The target was Ribonuclease VapC from Acidimicrobiia, possibly a single domain of it.

Target sequence: MNTVLADGNLLVALVVSEHVHHMEASKWFESSDTRLATCPITEGTLLRFLIREGQTADQALGVLNAIRSQEWHEFWPDELAYDQSMLKGVIGHRQVTDAYLVALARNRNGQLATFDRGLHLLHGEPVIWLKG

Starting nanobody, numbered sequentially along the chain: QVQLQESGGGLVQPGGSLRLSCAASGRILGVNDMSWFRQAPGKEREFVAVARFIGGSTFYADSVQGRFTVSRDDAKNTVYLQMNSLKPEDTAVYYCAITGFLSPPENPEYWGQGTQVTVSA

Structure prediction before any mutation:
């Protein structure tokens, strides 16, 4: 069974029905038979988003805990250090976190799903581009 | 594929009670509002009740307030509708529905197949 890490934007898109990519994220997720991973970086992105949109910290954690309780869910710790190989091809500051997530996916023999075409173009496998 | 399966419908006398259940299966996120709608013969589908995920709040149509209670078991991805003091006017096909997080309850993303409730002497 293959495991896919959702990047932070994809995780938000799955949760928030008003997100521009919600329908596409949901259809992709529902048709998949893979496990979906989260890591502290992507979980933090979801928590920050929900609190910014007016949820209390307890409510935001409740959303995260519901996701974590699902049988398809897998947790990946942020266990890698940054190194030169991980940052190959990174030229902008906004690419740093995404490069780390790609490395986590490689380390787990899994994939990273994203709406970001540039991330797919930069790293190739293991990135799945969800054309929105 | 997400599927909703209602159960617990049937024939009951006026004043009686029924408990409907709806279990969600497939790949769901687990953060959705769960609701009940009904459709009587020749009428449009109408909202009955919702059990919201956030805060655990419930909300009811005026026609069922005080007689029906909606609840959910998140561990089982299941919503229930306890129907007491049933009246012939409650006769309908009852549908379970799932609504996206923070979406209005009138815009469900998924619908069940329905279960018949008939209230007659």
């Amino acid at each position: 069974m293959n495991t896919v890490l959702a990047d932070g934007n994809l995780l938000v898109a799955l949760v928030v029905s008003e997100h521009v990519h919600h329908m596409e994220a949901s259809k992709w997720f529902e048709s998949s038979d893979t496990r979906l991973a989260t890591c502290p970086i992507t979980e933090g992105t979801l928590l920050r988003f929900l609190i910014r949109e007016g949820q209390t910290a307890d409510q935001a954690l409740g959303v995260l805990n519901a996701i974590r309780s699902q049988e398809w869910h897998e947790f990946w710790p942020d266990e890698l250090a940054y190194d030169q190989s991980m940052l190959k091809g990174v030229i902008g500051h906004r690419q740093v976190t995404d490069a780390y997530l790609v490395a986590l996916a490689r380390n787990r023999n899994g994939q990273l799903a994203t709406f970001d075409r540039g991330l797919h173009l930069l790293h190739g496998e293991p990135v799945i581009w969800l054309k929105g | 594929q997400v599927q909703l399966q209602e159960s617990g419908g049937g024939l009951v006398q006026p004043g009686g009670s029924l408990r409907l259940s709806c279990a969600a299966s497939g790949r769901i996120l687990g953060v959705n509002d769960m609701s009940w709608f009904r459709q009587a013969p020749g009428k449009e589908r109408e909202f009955v009740a919702v059990a919201r995920f956030i805060g655990g709040s419930t909300f009811y149509a005026d026609s069922v307030q005080g007689r029906f209670t909606v609840s959910r078991d998140d561990a089982k991805n299941t919503v229930y509708l306890q129907m007491n003091s049933l009246k012939p006017e409650d006769t309908a096909v009852y549908y379970c529905a799932i609504t996206g997080f923070l979406s209005p309850p009138e815009n469900p993303e998924y619908w069940g197949q329905g279960t018949q409730v008939t209230v007659s002497a």

All structures and binding effects here are model predictions, and experiments might show something different.

The first design changed the starting nanobody, the initial template, from L to S at position 29 in CDR1 and G to F at position 100 in CDR3. L29 had rested against the target's L14, V15 and W72, while G100 only grazed its S17. The modelled interaction got much weaker, and the binder could not be placed reliably. Serine probably left a hydrophobic patch uncovered, though a bulky ring at 100 may also have crowded the site.

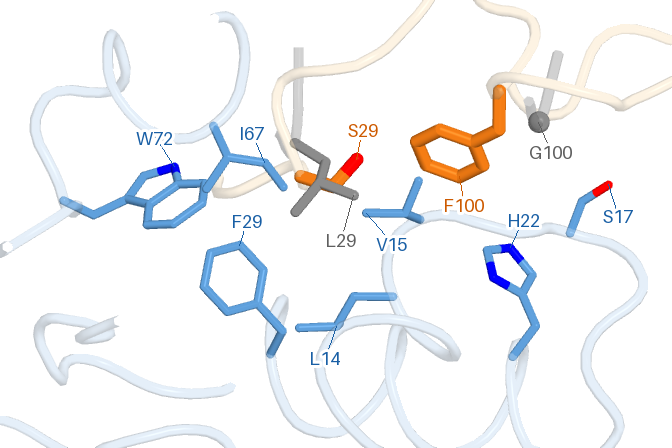
L to S at 29 and G to F at 100 near the target's L14, V15, S17 and W72, with old side chains gray, new ones orange and target residues blue. Dashes in these pictures mark polar contacts in a single prediction; the description keeps to bonds found in a majority of the models.

The second design combined R to Q at position 27 with F to V at position 101. R27 had hydrogen-bonded to the target's backbone at F29, S32 and T34 and lain against F29, E30 and S32. F101 had covered the target's V15 and V63, with its backbone bonded to S17. Both changes together were predicted to be tolerated, and the template stayed. Q27 kept the bond to T34, while V101 left V63 but made backbone bonds with V15 and S17. New contacts from the binder's I54 and L102 may have offset the losses.

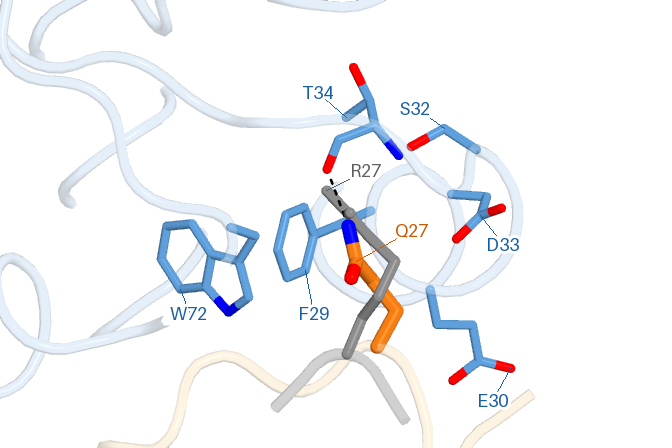
R to Q at 27, with the target's F29, E30, S32 and T34.

Next came R to Y at position 27 and Y to N at position 110, replacing the arginine that bonded to the target's backbone and a CDR3 tyrosine that touched and hydrogen-bonded to its E30. This design scored far below the template, with no dependable binding geometry. A rigid ring may be unable to reach the backbone groups that arginine did, and asparagine may have been too short for E30.

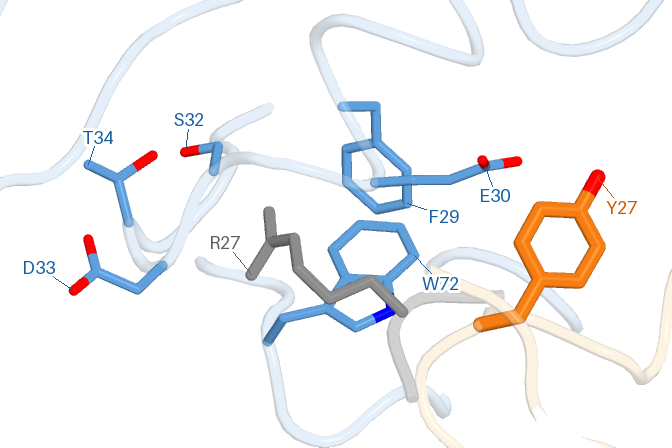
R to Y at 27, laid onto the template's pose beside the target's F29, S32 and T34.

The fourth design exchanged aromatics, F to Y at position 101 and Y to F at position 110. The old rings had contacted the target's V15 and V63, and its E30, respectively. It scored level with the template and was not adopted. Y101 kept its contacts and added a hydrogen bond to the target's Q55. F110 stayed against E30 without bonding to it, and the binder's V2 lost touch with E30. Gains and losses may have cancelled.

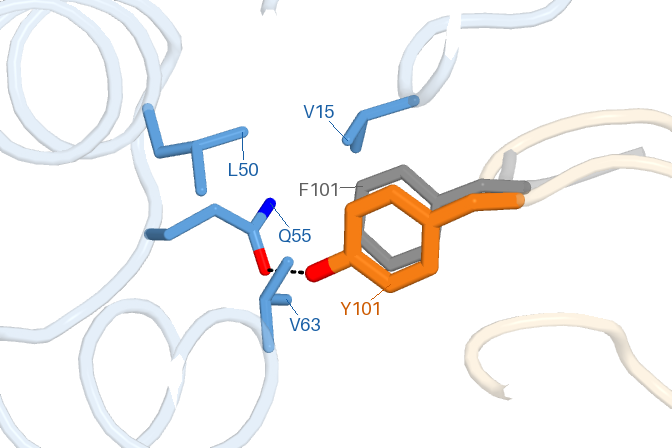
F to Y at 101, with the target's V15, Q55 and V63.

The fifth design paired R to Y at position 27 with L to I at position 102. Whereas R27 bonded to the target's backbone, L102 merely brushed its S17, E18 and Q55. Binding was predicted to be far weaker, and no trustworthy complex emerged. Because the change at 102 was conservative and peripheral, suspicion fell on the tyrosine.

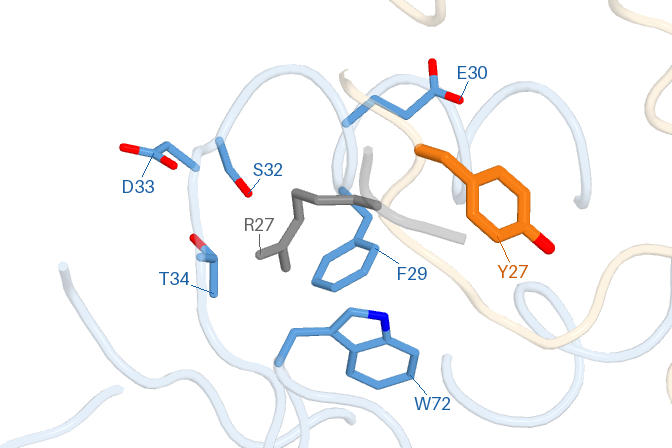
R to Y at 27, with the target's F29, E30, S32 and W72.

In the sixth, R to I at position 27 came with Y to E at position 110, both at residues that had contacted the target's E30. The pair was predicted to be severely damaging, leaving the binder's position uncertain. Isoleucine has no side-chain hydrogen-bond donor, and glutamate could have been repelled by E30.

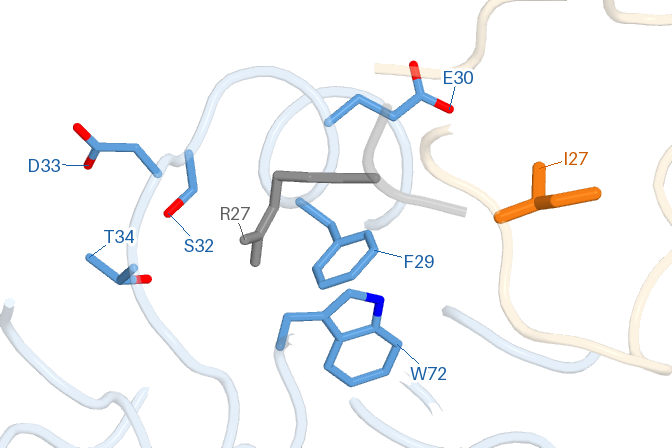
R to I at 27, laid onto the template's pose near the target's F29, E30 and T34.

The seventh design altered CDR1 neighbours, R to V at position 27 and I to L at position 28. Next to R27's bonds with the target's backbone, I28 had used its own backbone to bond to the target's W72. The result was greatly inferior by the score and had no reliable placement. Leucine could in principle have kept that bond, so the short, nonpolar valine was the likelier cause.

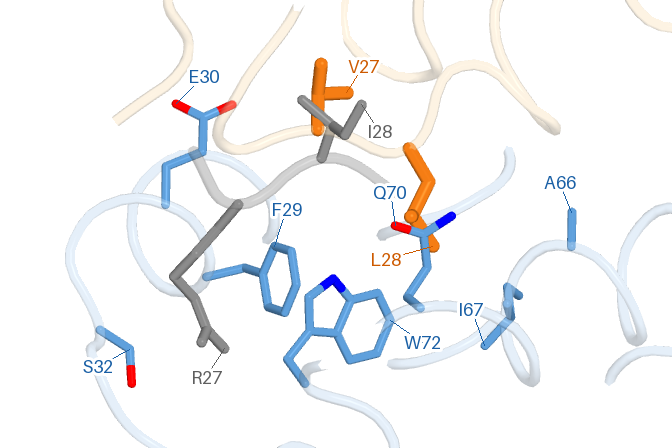
R to V at 27 and I to L at 28, laid onto the template's pose near the target's F29, Q70 and W72.

The eighth design introduced G to N at position 30 and, in CDR2, F to G at position 53. G30 had skimmed the target's A66 and Q70, and F53 had lain across its helix at G62, V63 and A66. The modelled interaction was about unchanged, so the template remained. G53 made no lasting contact and the binder's I28 lost its bond to the target's W72, but N30 hydrogen-bonded to Q70 and I54 moved from Q59 to V63. These new contacts may have compensated for the missing ring.

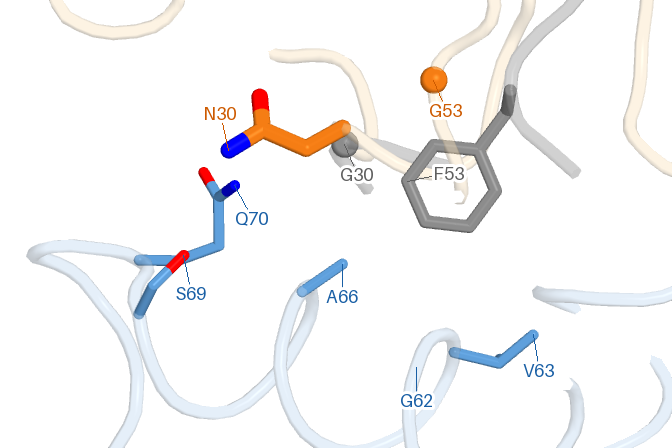
G to N at 30 and F to G at 53, with the target's V63, A66 and Q70.

Then came F to W at position 101 and L to E at position 102. F101 had sat on the target's V15 and V63, and L102 had been loosely near its S17, E18 and Q55. This design scored below the template, and its pose was unreliable. Tryptophan may have been too large where valine and tyrosine had fitted, or glutamate may have been unwelcome near the target's E18.

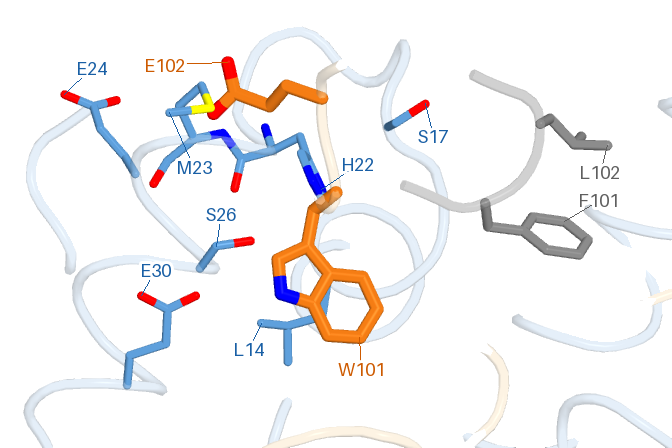
F to W at 101 and L to E at 102, laid onto the template's pose with the target's L14, S17 and H22.

The tenth design had R to L at position 27 and G to R at position 30, replacing the backbone-bonding arginine and the glycine near the target's A66 and Q70. It was predicted to bind much more weakly, without a credible docking arrangement. Leucine again removed the donor at 27, and an arginine further along the loop evidently did not make up for it, perhaps adding crowding of its own.

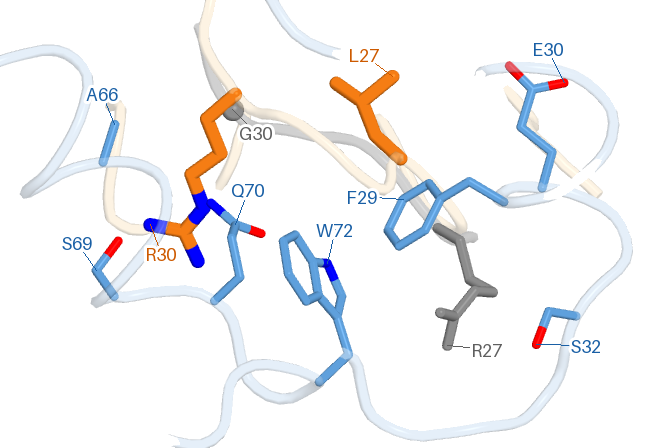
R to L at 27 and G to R at 30, laid onto the template's pose near the target's F29, A66 and Q70.

The eleventh made the changes G to D at position 55 in CDR2 and S to A at position 103 in CDR3. G55 had no consistent contact, and S103 only grazed the target's S17. The modelled interaction got stronger, and this design became the template. D55 lightly touched the target's Q59 and A103 remained marginally at S17, so the contacts did not explain the gain.

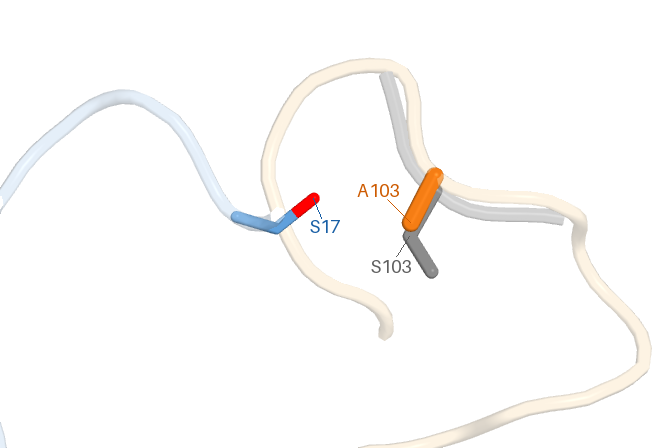
S to A at 103, with the target's S17.

From this template, the twelfth design took I to D at position 28 and F to S at position 53. I28 had made the backbone bond to the target's W72, and F53 had covered the helix around its V63 and A66. The score fell far below the template's, and no convincing pose was found. A charge at 28 may have disturbed CDR1, while the ring at 53 was lost, this time without N30 to compensate.

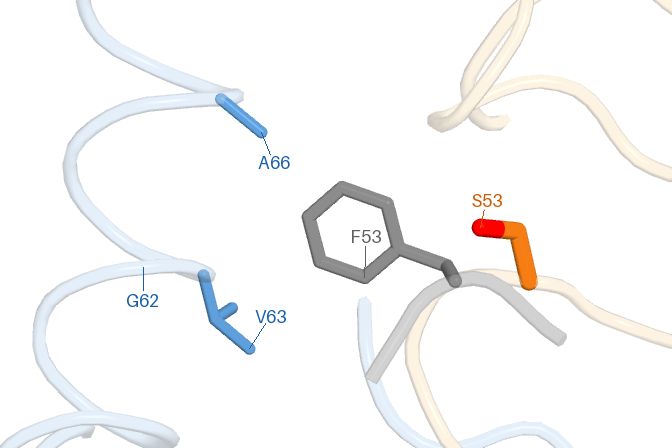
F to S at 53, with the target's G62, V63 and A66.

The thirteenth joined R to K at position 27 with G to N at position 100. R27 had bonded to the target's backbone at F29, S32 and T34, and G100 had scarcely reached its S17. The combination was predicted to be advantageous and became the template. K27 preserved those bonds and lay against the target's F29 and W72. N100 hydrogen-bonded to the target's S17 and the backbone of V15, and L102 gained contact with V16, although F101 lost its contacts with V15 and S17. Lysine apparently kept the anchor while asparagine added polar bonds, but their contributions could not be separated.

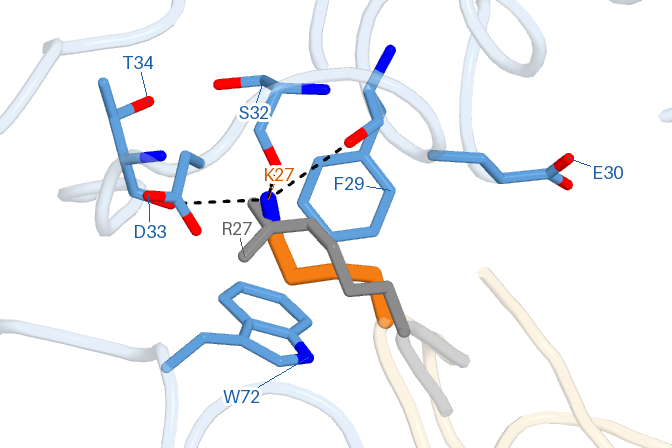
R to K at 27, with the target's F29, S32, T34 and W72.

The fourteenth design brought P to V at position 105 and Y to H at position 110, both in CDR3. P105 had stayed clear of the target, whereas Y110 had leaned on and hydrogen-bonded to its E30. Superior by the score, this design took over as the template. H110 kept the bond with less packing, V105 remained out of contact, and the binder's E109 came close to the like-charged E30. The contacts offered no clear explanation, though removing proline may have let the loop settle differently.

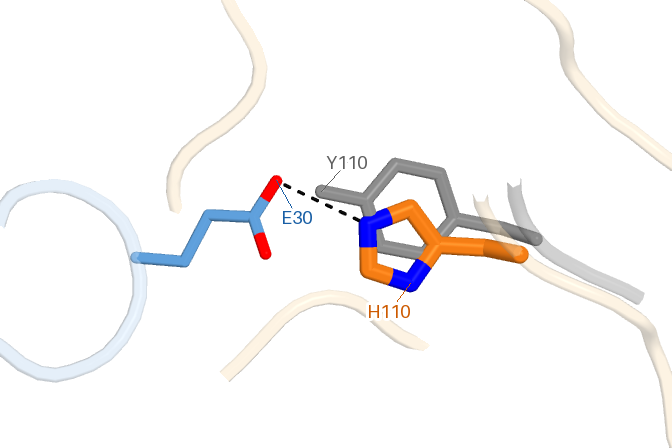
Y to H at 110, with the target's E30.

The fifteenth reworked CDR2 with F to R at position 53 and I to L at position 54. F53 had rested on the target's V63 and A66, and I54 on its Q59. Predicted binding was weaker. R53 only brushed the target's A66 and S69, L54 shifted to V63, and K27 lost its bond to the backbone of F29. A charged side chain was probably a poor cover for this nonpolar helix face.

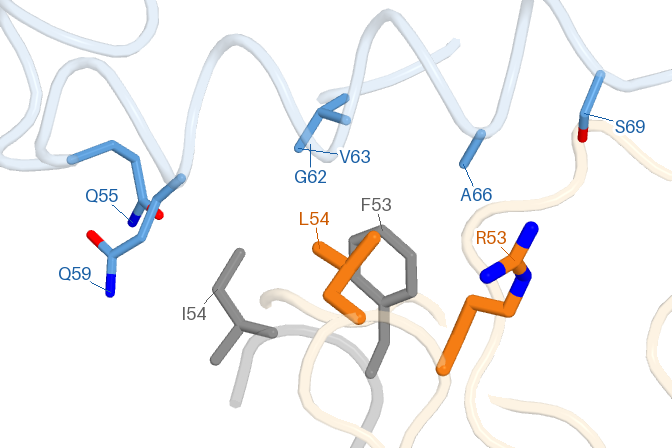
F to R at 53 and I to L at 54, with the target's Q59, V63, A66 and S69.

The sixteenth restored starting residues through K to R at position 27 and H to Y at position 110. K27 had bonded to the target's backbone and touched its F29, E30 and W72, while H110 had bonded to E30. The design scored below the template. R27 kept the backbone bonds and Y110 bonded to E30, but R27 left W72, and the binder's Q1 and V2 lost their contacts with E30. The larger pair may have displaced the binder's N-terminus.

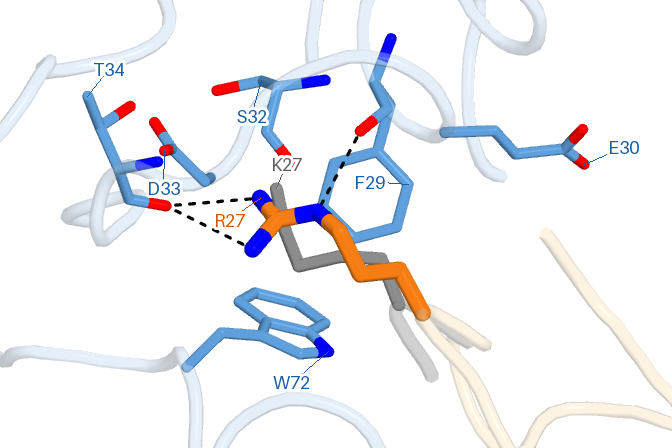
K to R at 27, with the target's F29, E30, S32 and W72.

The seventeenth carried F to N at position 53 and H to R at position 110, replacing the ring on the target's V63 and A66 and the histidine bonded to its E30. The modelled interaction got much weaker, even though R110 formed a salt bridge with E30. N53 hardly reached A66, and the binder's Q1 and K27 lost backbone bonds to the target's E30 and F29, respectively. The salt bridge and new packing by the binder's V31 and I54 apparently could not repay these losses.

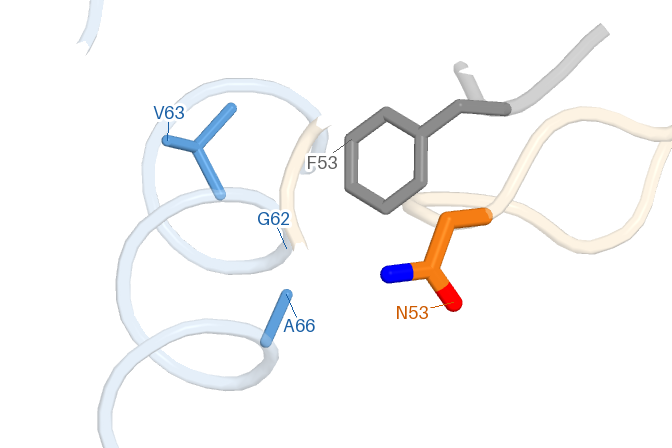
F to N at 53, with the target's G62, V63 and A66.

The eighteenth coupled K to R at position 27 with I to T at position 28. K27 had held the target's backbone at F29, S32 and T34, and I28's backbone had bonded to its W72. It was inferior by the score. All those bonds survived, so the contacts did not account for the decline. Both reversions to arginine had now scored lower, hinting at a preference for lysine, though neither was tested alone.

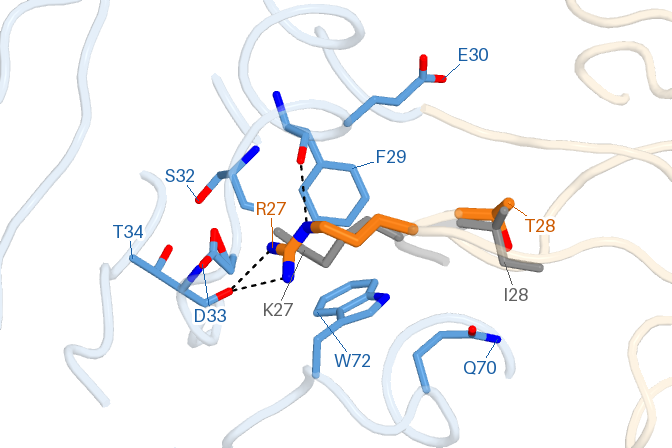
K to R at 27 and I to T at 28, with the target's F29, T34 and W72.

The fourteenth design was the best overall, carrying K27, D55, N100, A103, V105 and H110. It was predicted to bind far more tightly than the starting nanobody, with moderate confidence in the modelled interface.

Final sequence: QVQLQESGGGLVQPGGSLRLSCAASGKILGVNDMSWFRQAPGKEREFVAVARFIDGSTFYADSVQGRFTVSRDDAKNTVYLQMNSLKPEDTAVYYCAITNFLAPVENPEHWGQGTQVTVSA

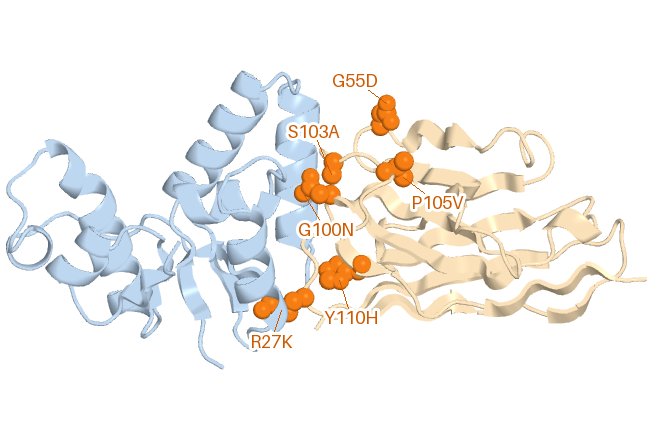
The final complex, with the target pale blue, the binder pale orange and side chains that differ from the start as orange spheres.

Changes always came in pairs, so preferences at single positions remain inferences. The predictions most consistently favored a long, flexible hydrogen-bond donor at binder position 27, facing the target's backbone at F29, S32 and T34. Lysine appeared best, arginine and glutamine were workable, and every design with tyrosine or an aliphatic residue there scored far lower. Nearby, they favored keeping I28, with its backbone bonded to the target's W72, and a hydrophobic L29 against the target's L14, V15, F29 and W72.

On the target's helix at V63 and A66, the predictions favored nonpolar cover from the binder's V31 and F53. Designs with serine, asparagine or arginine at 53 all scored lower, and glycine was tolerated in its one pairing with N30. In CDR3 they favored a small polar asparagine at 100 for the target's V15 backbone and S17, phenylalanine, tyrosine or valine at 101, and histidine at 110 for the target's E30, with the binder's N-terminus left in contact there. They argued for caution with phenylalanine at 100, tryptophan at 101, acidic residues at 28, 102 or 110, and any salt bridge gained at the expense of backbone bonds and hydrophobic cover.